# Side-chain replacements in a minibinder against NosL

The target is the nitrous oxide reductase accessory protein NosL from a Calditrichota bacterium.

Target sequence: MKKKFHWLVLWLLGSFLVGGCTPSPAPIRYGQDNCAHCQMLVMDAHFGTELVTDKGKIYVFDSIECLAWHSTASRMPPGQVHSRWVTPVDAPGTLVDAAGAFYLASDNLRSPMGMNLSAFRDESTARSFQQNYGGEVLRWDGVTALVGRRWGQSQ

Starting binder sequence: QFRFFRELQREFPEISELMVKAKNPEDLVEMLAEKLKDEELFERLGDFIDFDEVDEDLEELEKFMPYSYYYEQFKALFSFLKKEYEKKQQ

Structure prediction before any mutation:
Amino acid sequence: MKKKFHWLVLWLLGSFLVGGCTPSPAPIRYGQDNCAHCQMLVMDAHFGTELVTDKGKIYVFDSIECLAWHSTASRMPPGQVHSRWVTPVDAPGTLVDAAGAFYLASDNLRSPMGMNLSAFRDESTARSFQQNYGGEVLRWDGVTALVGRRWGQSQ
Amino acid sequence: QFRFFRELQREFPEISELMVKAKNPEDLVEMLAEKLKDEELFERLGDFIDFDEVDEDLEELEKFMPYSYYYEQFKALFSFLKKEYEKKQQ
């Protein structure tokens, strides 16, 4: 009984410390939050994104392209970013880790800032959308390269 | 940046909701025309709009975000509104 109690206490303490010390995203307040890059009101729940810093500060964006630009070419030092979060286009109102997501760049799936990037939780869904809409399936590094290439001369 | 358009989005959630729902700029204008049958909304919006500020923000949007649907939507929206308020003054 005491060994099981000490094990449960250690498990609970470990869970508490991990949960309390891990920066995490917050729900995007559509219609209230402003995009940290373009300043427009974040309205379209299919495209909302977030950047979370090591200190727990949250930056909200209206699109994948604004997140990508802000996190690689802007005021945010690379060593202070904890995590990046994107909305799967088929599951508005949810956020998934940008590093594990799949992306489609397709001119037949318009996005707020015109890079026409959509996010997906898994590769099979991204490939299904690619079959229907055309375009190129990317991972996060491909997204940052694309945005940096196109916006690095105009921004 | 885009101060007038950001203020419009906040002050007129009726318009902002249409911008999210619209499939394209033509669809936005159709929904807006129906919404503006509400005379109180039409008058309140007309009192808020400064078309010189609209022109400035549109020029800035074209320069900064020419391919965004913000540019397309605001361009269509204010083209329609300018025509509607000119009709009302006649």
């Amino acid at each position: 009984m005491k060994k099981k109690f000490h094990w449960l206490v250690l498990w609970l303490l470990g869970s508490f410390l991990v949960g309390g010390c891990t920066p995490s995203p917050a729900p995007i307040r559509y219609g209230q939050d402003n995009c940290a890059h373009c300043q427009m009101l974040v309205m379209d729940a299919h495209f909302g994104t977030e950047l979370v810093t090591d200190k727990g500060k949250i930056y909200v964006f209206d699109s994948i392209e604004c997140l990508a630009w802000h996190s690689t070419a802007s005021r945010m030092p690379p060593g202070q970013v904890h995590s990046r979060w994107v909305t799967p286009v088929d599951a508005p109102g949810t956020l998934v880790d940008a590093a594990g997501a799949f992306y489609l760049a397709s001119d037949n799936l318009r996005s707020p800032m015109g890079m026409n990037l959509s996010a997906f939780r898994d590769e099979s869904t991204a490939r299904s959308f690619q079959q229907n809409y055309g375009g190129e399936v990317l991972r996060w590094d491909g997204v940052t390269a694309l945005v940096g290439r196109r916006w690095g001369q105009s921004q | 940046q885009f101060r007038f358009f950001r203020e419009l989005q906040r002050e007129f959630p009726e318009i902002s909701e249409l911008m999210v729902k619209a499939k394209n700029p033509e669809d936005l204008v159709e929904m807006l025309a129906e919404k503006l049958k509400d005379e109180e909304l039409f008058e309140r919006l007309g009192d808020f709009i400064d078309f010189d500020e609209v022109d400035e923000d549109l020029e800035e949007l074209e320069k900064f975000m020419p391919y965004s649907y913000y540019y397309e939507q605001f361009k269509a929206l204010f083209s329609f509104l300018k025509k509607e308020y000119e009709k009302k003054q006649q």

All structures and outcomes here are computed rather than measured, and real binding may differ from these predictions.

## Trial 1: Tyr70Lys

Binder Tyr70, in helix 6, lies against target Met40, Pro112 and Met113 and hydrogen-bonds to Asp62. Replacing it with lysine is predicted to be helpful.

Lys70 still touches both methionines, forms a salt bridge with Asp62 and makes a backbone hydrogen bond with Pro112. Lysine probably fits because its hydrocarbon stem suits the methionines while its charged tip reaches the acid. It enters the parent sequence, the best design so far.

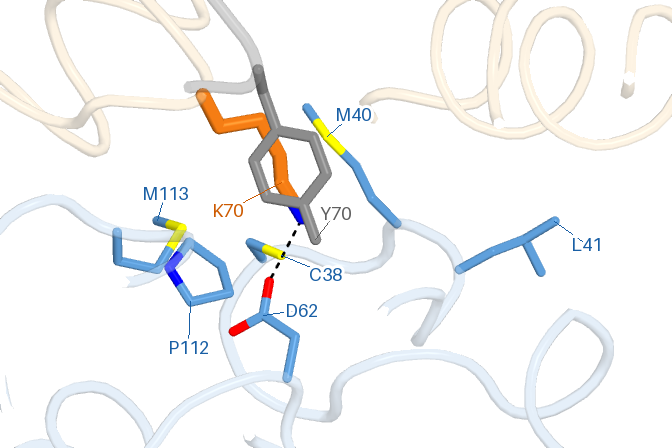
Tyr70Lys, with the old side chain gray, the new one orange, and target residues including Met40, Asp62 and Met113 blue. These views use one predicted model apiece and draw its polar contacts as dashes; the text goes by what most predictions agree on, which may be fewer bonds.

## Trial 2: Phe74Tyr

Further along helix 6, binder Phe74 rests on target Met40. The change to tyrosine is computed to be unfavorable.

Tyr74 only grazes Met40, and binder Phe5 loses its contact with that methionine. The added hydroxyl may shift the ring away from a nonpolar partner in this setting. Phe74 stays.

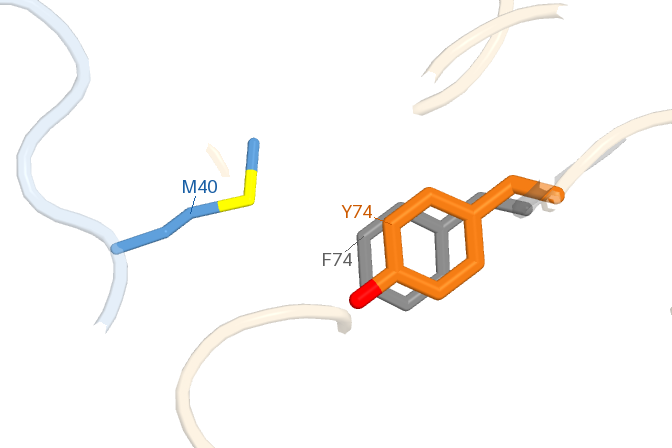
Phe74Tyr beside target Met40.

## Trial 3: Phe64Tyr

Binder Phe64, in helix 5, contacts target His37 and Cys38. Tyrosine here is predicted to be harmful.

The new ring finds no lasting contact with the target, perhaps because its hydroxyl is poorly accommodated. The parent sequence keeps Phe64.

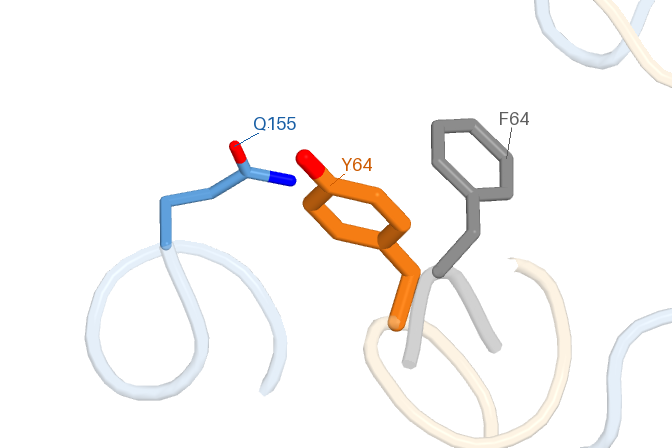
Phe64Tyr with target Gln155, the old binder overlaid on the new pose.

## Trial 4: Met65Tyr

Binder Met65, in the loop between helices 5 and 6, touches target Cys38, Met40 and Met113. Its replacement by tyrosine is computed to be favorable.

Tyr65 sits against target His37, Cys38, Met113 and Trp151 and hydrogen-bonds to His37. The broad ring seems to fill this patch well enough to outweigh the loss of binder Phe64's contacts and the Lys70 salt bridge. Tyr65 is carried forward.

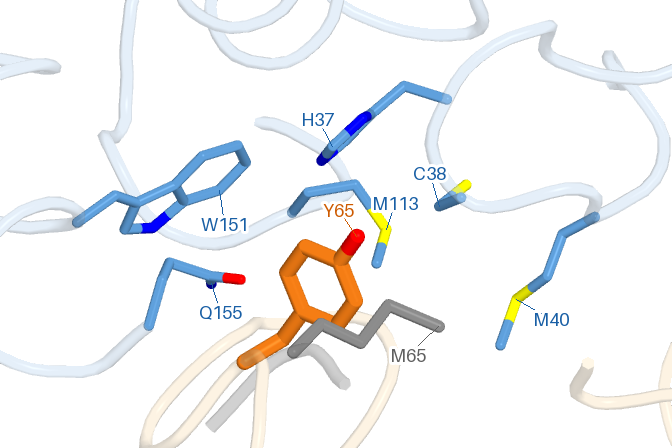
Met65Tyr among target His37, Cys38, Met40, Met113 and Trp151.

## Trial 5: Arg6Gln and Tyr69Val

Binder Arg6, in helix 1, hydrogen-bonds to the backbone of target Gln39, while binder Tyr69, in helix 6, leans on target Arg110. Together, the replacements are predicted to be very harmful.

Gln6 touches Gln39 without the hydrogen bond. Val69 keeps the Arg110 contact and adds backbone bonds to target Ser111 and Pro112, but binder Arg10 and Ser16 lose contacts. Weaker anchoring of the first two helices may be responsible, though neither replacement can be blamed alone. Both are discarded.

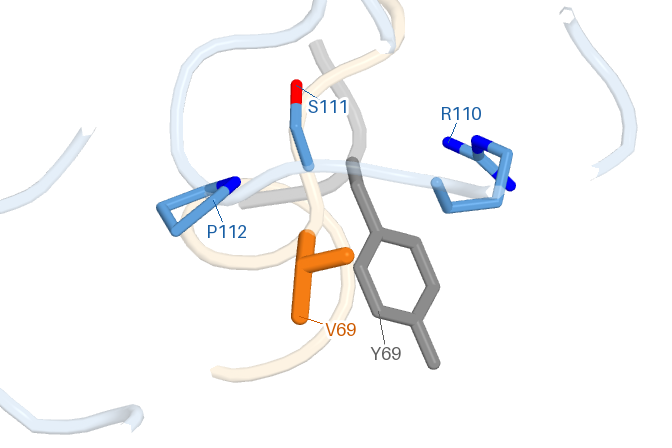
Tyr69Val with target Arg110, Ser111 and Pro112.

## Trial 6: Gln9Phe and Ser16Ala

Binder Gln9, in helix 1, touches target Leu41 and hydrogen-bonds to its backbone. Binder Ser16, in helix 2, meets target Met43. This pair of replacements is predicted to be helpful.

Phe9 lies against Leu41 without the hydrogen bond, and Ala16 merely brushes target Gly31 and Leu41. Nearby, binder Met19 reaches target Met43, and binder Val20 reaches target Tyr30. Wider nonpolar contact plausibly repays the lost polar bond, although the share of each replacement is unknown. Both join the parent sequence.

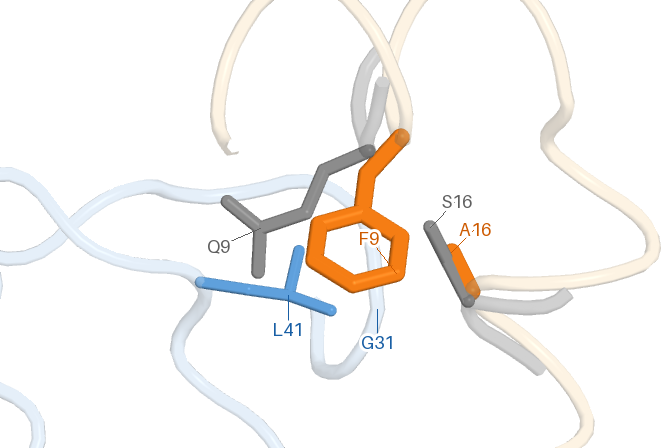
Gln9Phe and Ser16Ala with target Gly31 and Leu41, the old binder overlaid on the new pose.

## Trial 7: Tyr67Asn

Binder Tyr67, in the loop before helix 6, hydrogen-bonds through its backbone to target Arg110. Asparagine is predicted to be harmless, leaving the design about level.

Asn67 makes the same bond, which presumably depends little on the side chain. With no clear gain, Tyr67 remains.

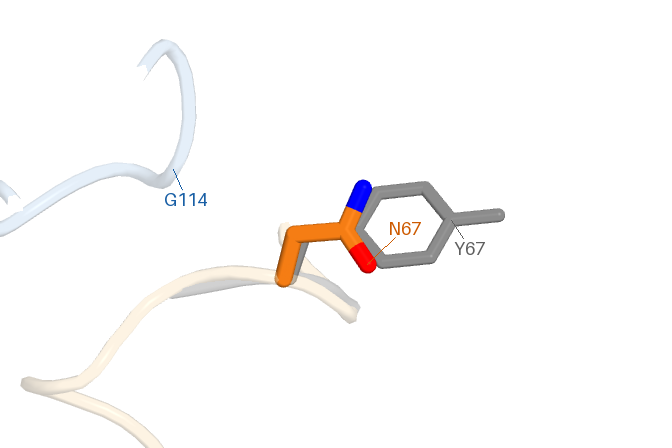
Tyr67Asn near target Gly114.

## Trial 8: Tyr69Arg and Gln73Tyr

In helix 6, binder Tyr69 now hydrogen-bonds to target Asp44 and lies along Arg110, Ser111 and Pro112. Binder Gln73 hardly reaches target Met43. The double replacement is computed to be favorable.

Arg69 forms a salt bridge with Asp44, keeps touching Arg110 and Ser111, and makes a backbone bond with Ser111. Tyr73 settles onto Met43. The charge pair, the better coverage of the methionine, or both could explain the gain. The parent sequence takes both replacements.

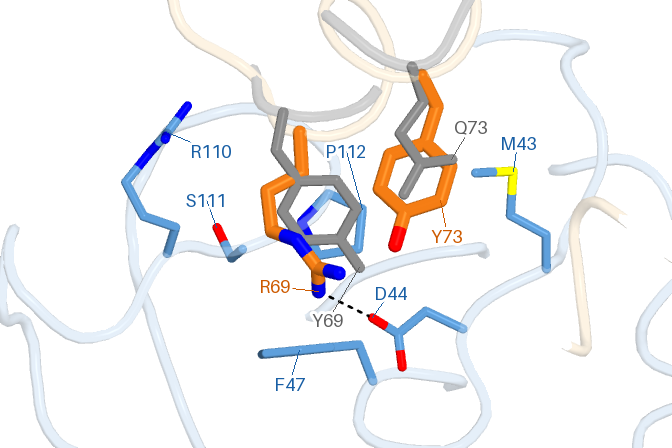
Tyr69Arg and Gln73Tyr with target Met43, Asp44, Arg110 and Ser111.

## Trial 9: Lys70Val

In the current parent sequence, binder Lys70 again pairs with target Asp62. It also touches target Met40, Met43, Pro112 and Met113 and hydrogen-bonds to the backbones of Leu41 and Pro112. Valine is computed to be strongly unfavorable.

Val70 retains most of the nonpolar contacts and the Pro112 bond, but loses Asp62, Leu41 and Met43. This suggests that the lysine's reach and charged tip matter greatly. Lys70 is retained.

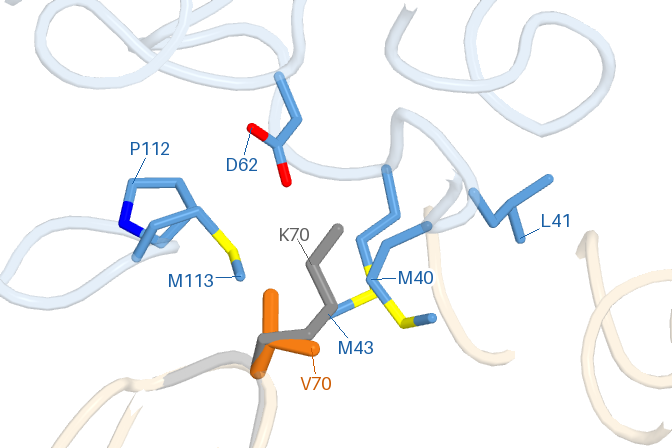
Lys70Val among target Met40, Leu41, Asp62, Pro112 and Met113.

## Trial 10: Leu61Ala and Phe74Tyr

Binder Leu61, in helix 5, contacts target Met40, while binder Phe74 now only skims target Met40 and Met43. The combination is predicted to be harmless but brings no clear benefit.

Ala61 almost loses Met40, whereas Tyr74 rests on it and hydrogen-bonds to the backbone of target Leu41. Loss and gain may cancel, and the contrast with trial 2 suggests that Tyr74's fit depends on its neighbors. Neither replacement is kept.

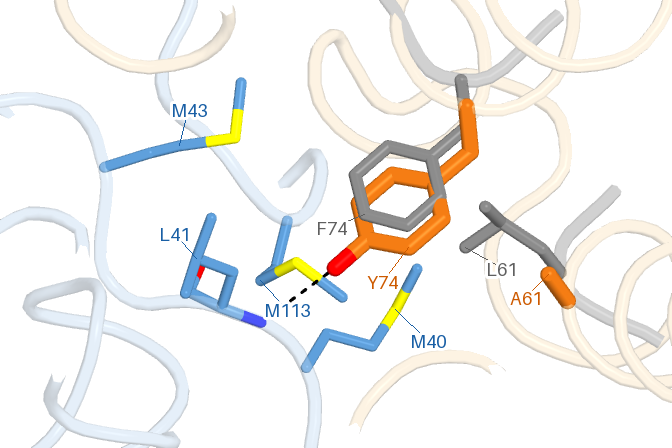
Leu61Ala and Phe74Tyr with target Met40, Leu41, Met43 and Met113.

## Trial 11: Ser68Phe and Phe74Glu

Binder Ser68, in the loop before helix 6, sits against target Met113, and binder Phe74 lightly touches target Met40 and Met43. These replacements are predicted to be severely harmful.

The binder can no longer be placed reliably on the target, so contacts cannot explain the result. A bulky ring may crowd the loop, or a negative charge may sit badly near the methionines. The parent sequence is unchanged.

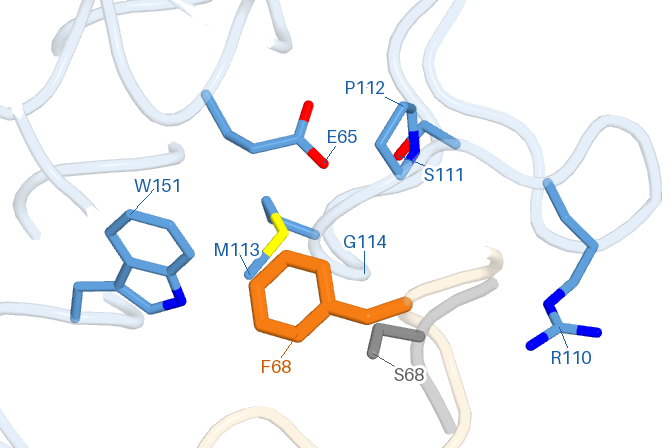
Ser68Phe overlaid on the earlier design's pose, with target residues including Arg110, Met113 and Trp151.

## Trial 12: Arg69Trp

Binder Arg69 pairs with target Asp44 and touches Arg110 and Ser111. Tryptophan in its place is computed to be highly unfavorable.

Trp69 touches more of the target, adding Met43 and Pro112, but cannot form the salt bridge. Binder Arg6 also loses its bond to target Gln39. Extra contact apparently does not make up for leaving Asp44 without its charged partner. Arg69 stays.

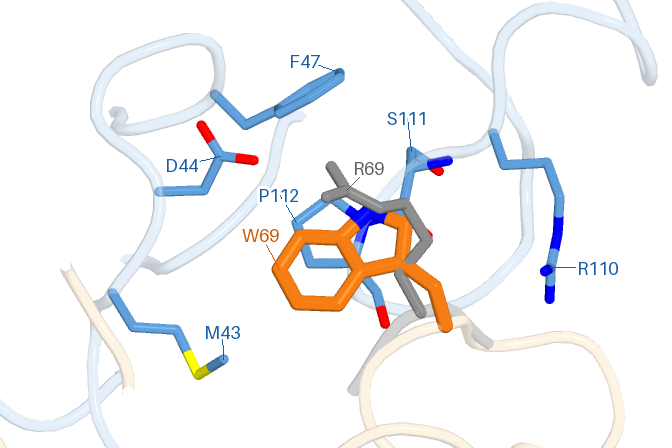
Arg69Trp with target Met43, Asp44, Arg110, Ser111 and Pro112.

## Trial 13: Lys70Ser

Binder Lys70 runs past three target methionines and bonds to target Asp62 and the Leu41 backbone. Shortening it to serine is predicted to be harmful.

Ser70 holds on only through hydrogen bonds to the backbone of target Pro112. Like valine, it is uncharged and probably too short to reach Asp62, though its extra bond to Pro112 may soften the loss. The parent sequence keeps lysine.

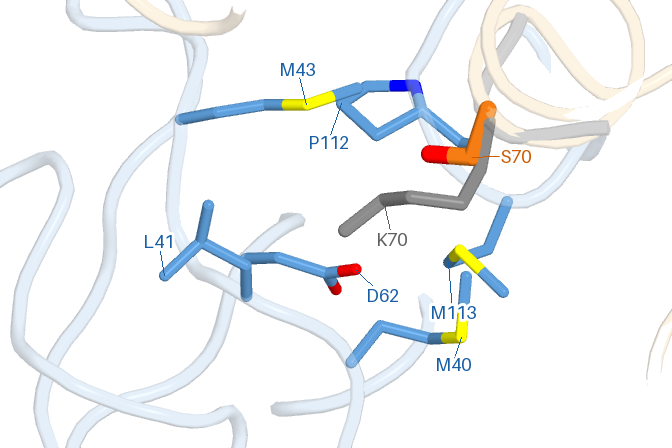
Lys70Ser with target Met40, Leu41, Asp62 and Pro112.

## Trial 14: Phe5Asn and Phe9Leu

In helix 1, binder Phe5 covers target Met40 and binder Phe9 covers target Leu41. Replacing both rings is computed to be very unfavorable.

Asn5 and Leu9 touch the same partners, while binder Ala16 loses target Gly31 and binder Met19 loses Leu41. These modest changes explain the large effect only partly. The smaller side chains, one of them polar, may bury the patch less well. Both phenylalanines remain.

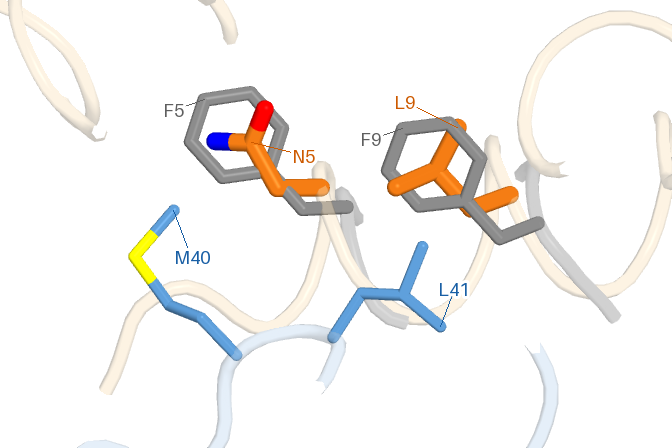
Phe5Asn and Phe9Leu beside target Met40 and Leu41.

## Trial 15: Tyr65Glu and Ser68Tyr

In the binder loop, Tyr65 contacts target Cys38, Met40, Met113 and Trp151, and binder Ser68 also meets Met113. The pair is predicted to be extremely harmful.

No dependable bound arrangement emerges, so any explanation is tentative. Glutamate would bring charge to a largely nonpolar patch, and, as in trial 11, position 68 may lack room for a ring. Neither replacement is adopted.

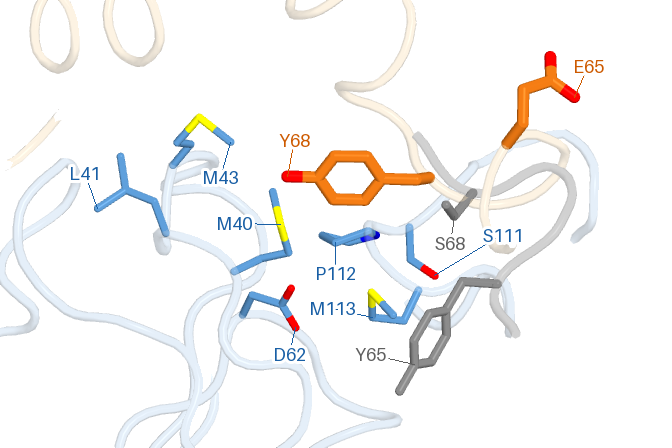
Tyr65Glu and Ser68Tyr with target residues including Met40, Pro112 and Met113.

## The resulting design and what NosL favors

The best design comes from trial 8 and carries Gln9Phe, Ser16Ala, Met65Tyr, Tyr69Arg, Tyr70Lys and Gln73Tyr. It is computed to be far more favorable than the starting binder, with a confidently predicted interface.

Final binder sequence: QFRFFRELFREFPEIAELMVKAKNPEDLVEMLAEKLKDEELFERLGDFIDFDEVDEDLEELEKFYPYSRKYEYFKALFSFLKKEYEKKQQ

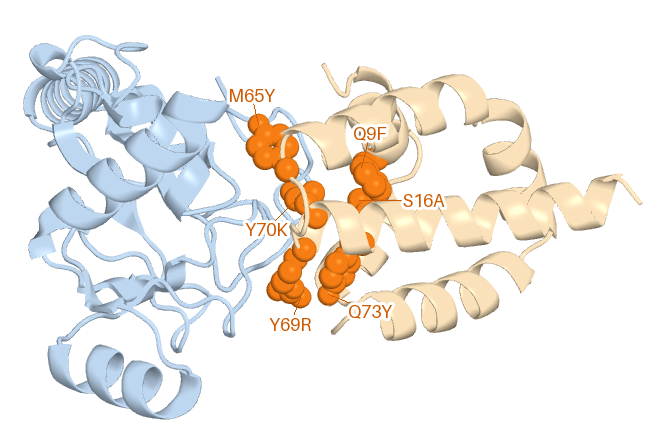
The final complex, with the target pale blue, the binder pale orange and side chains that differ from the start as orange spheres.

The predictions favor a binder that covers target Met40, Leu41, Met43 and Met113 while reaching the neighboring acids with long, positive side chains: binder Lys70 for target Asp62, and binder Arg69 for target Asp44. They also favor tyrosine at binder position 65, near target Trp151. Rings at binder positions 5, 9 and 73 and small residues at 16 and 68 appear suitable, though that evidence comes from paired replacements. Binder position 67 uses its backbone and tolerates asparagine.

On the binder, the predictions argue against shortening Lys70, trading Arg69's charge for bulk, or adding a hydroxyl to Phe64, and tyrosine at 74 offers no gain in either setting tried. They also disfavor combining a ring at 68 with glutamate at 65 or 74, where the binder faces the target's methionines.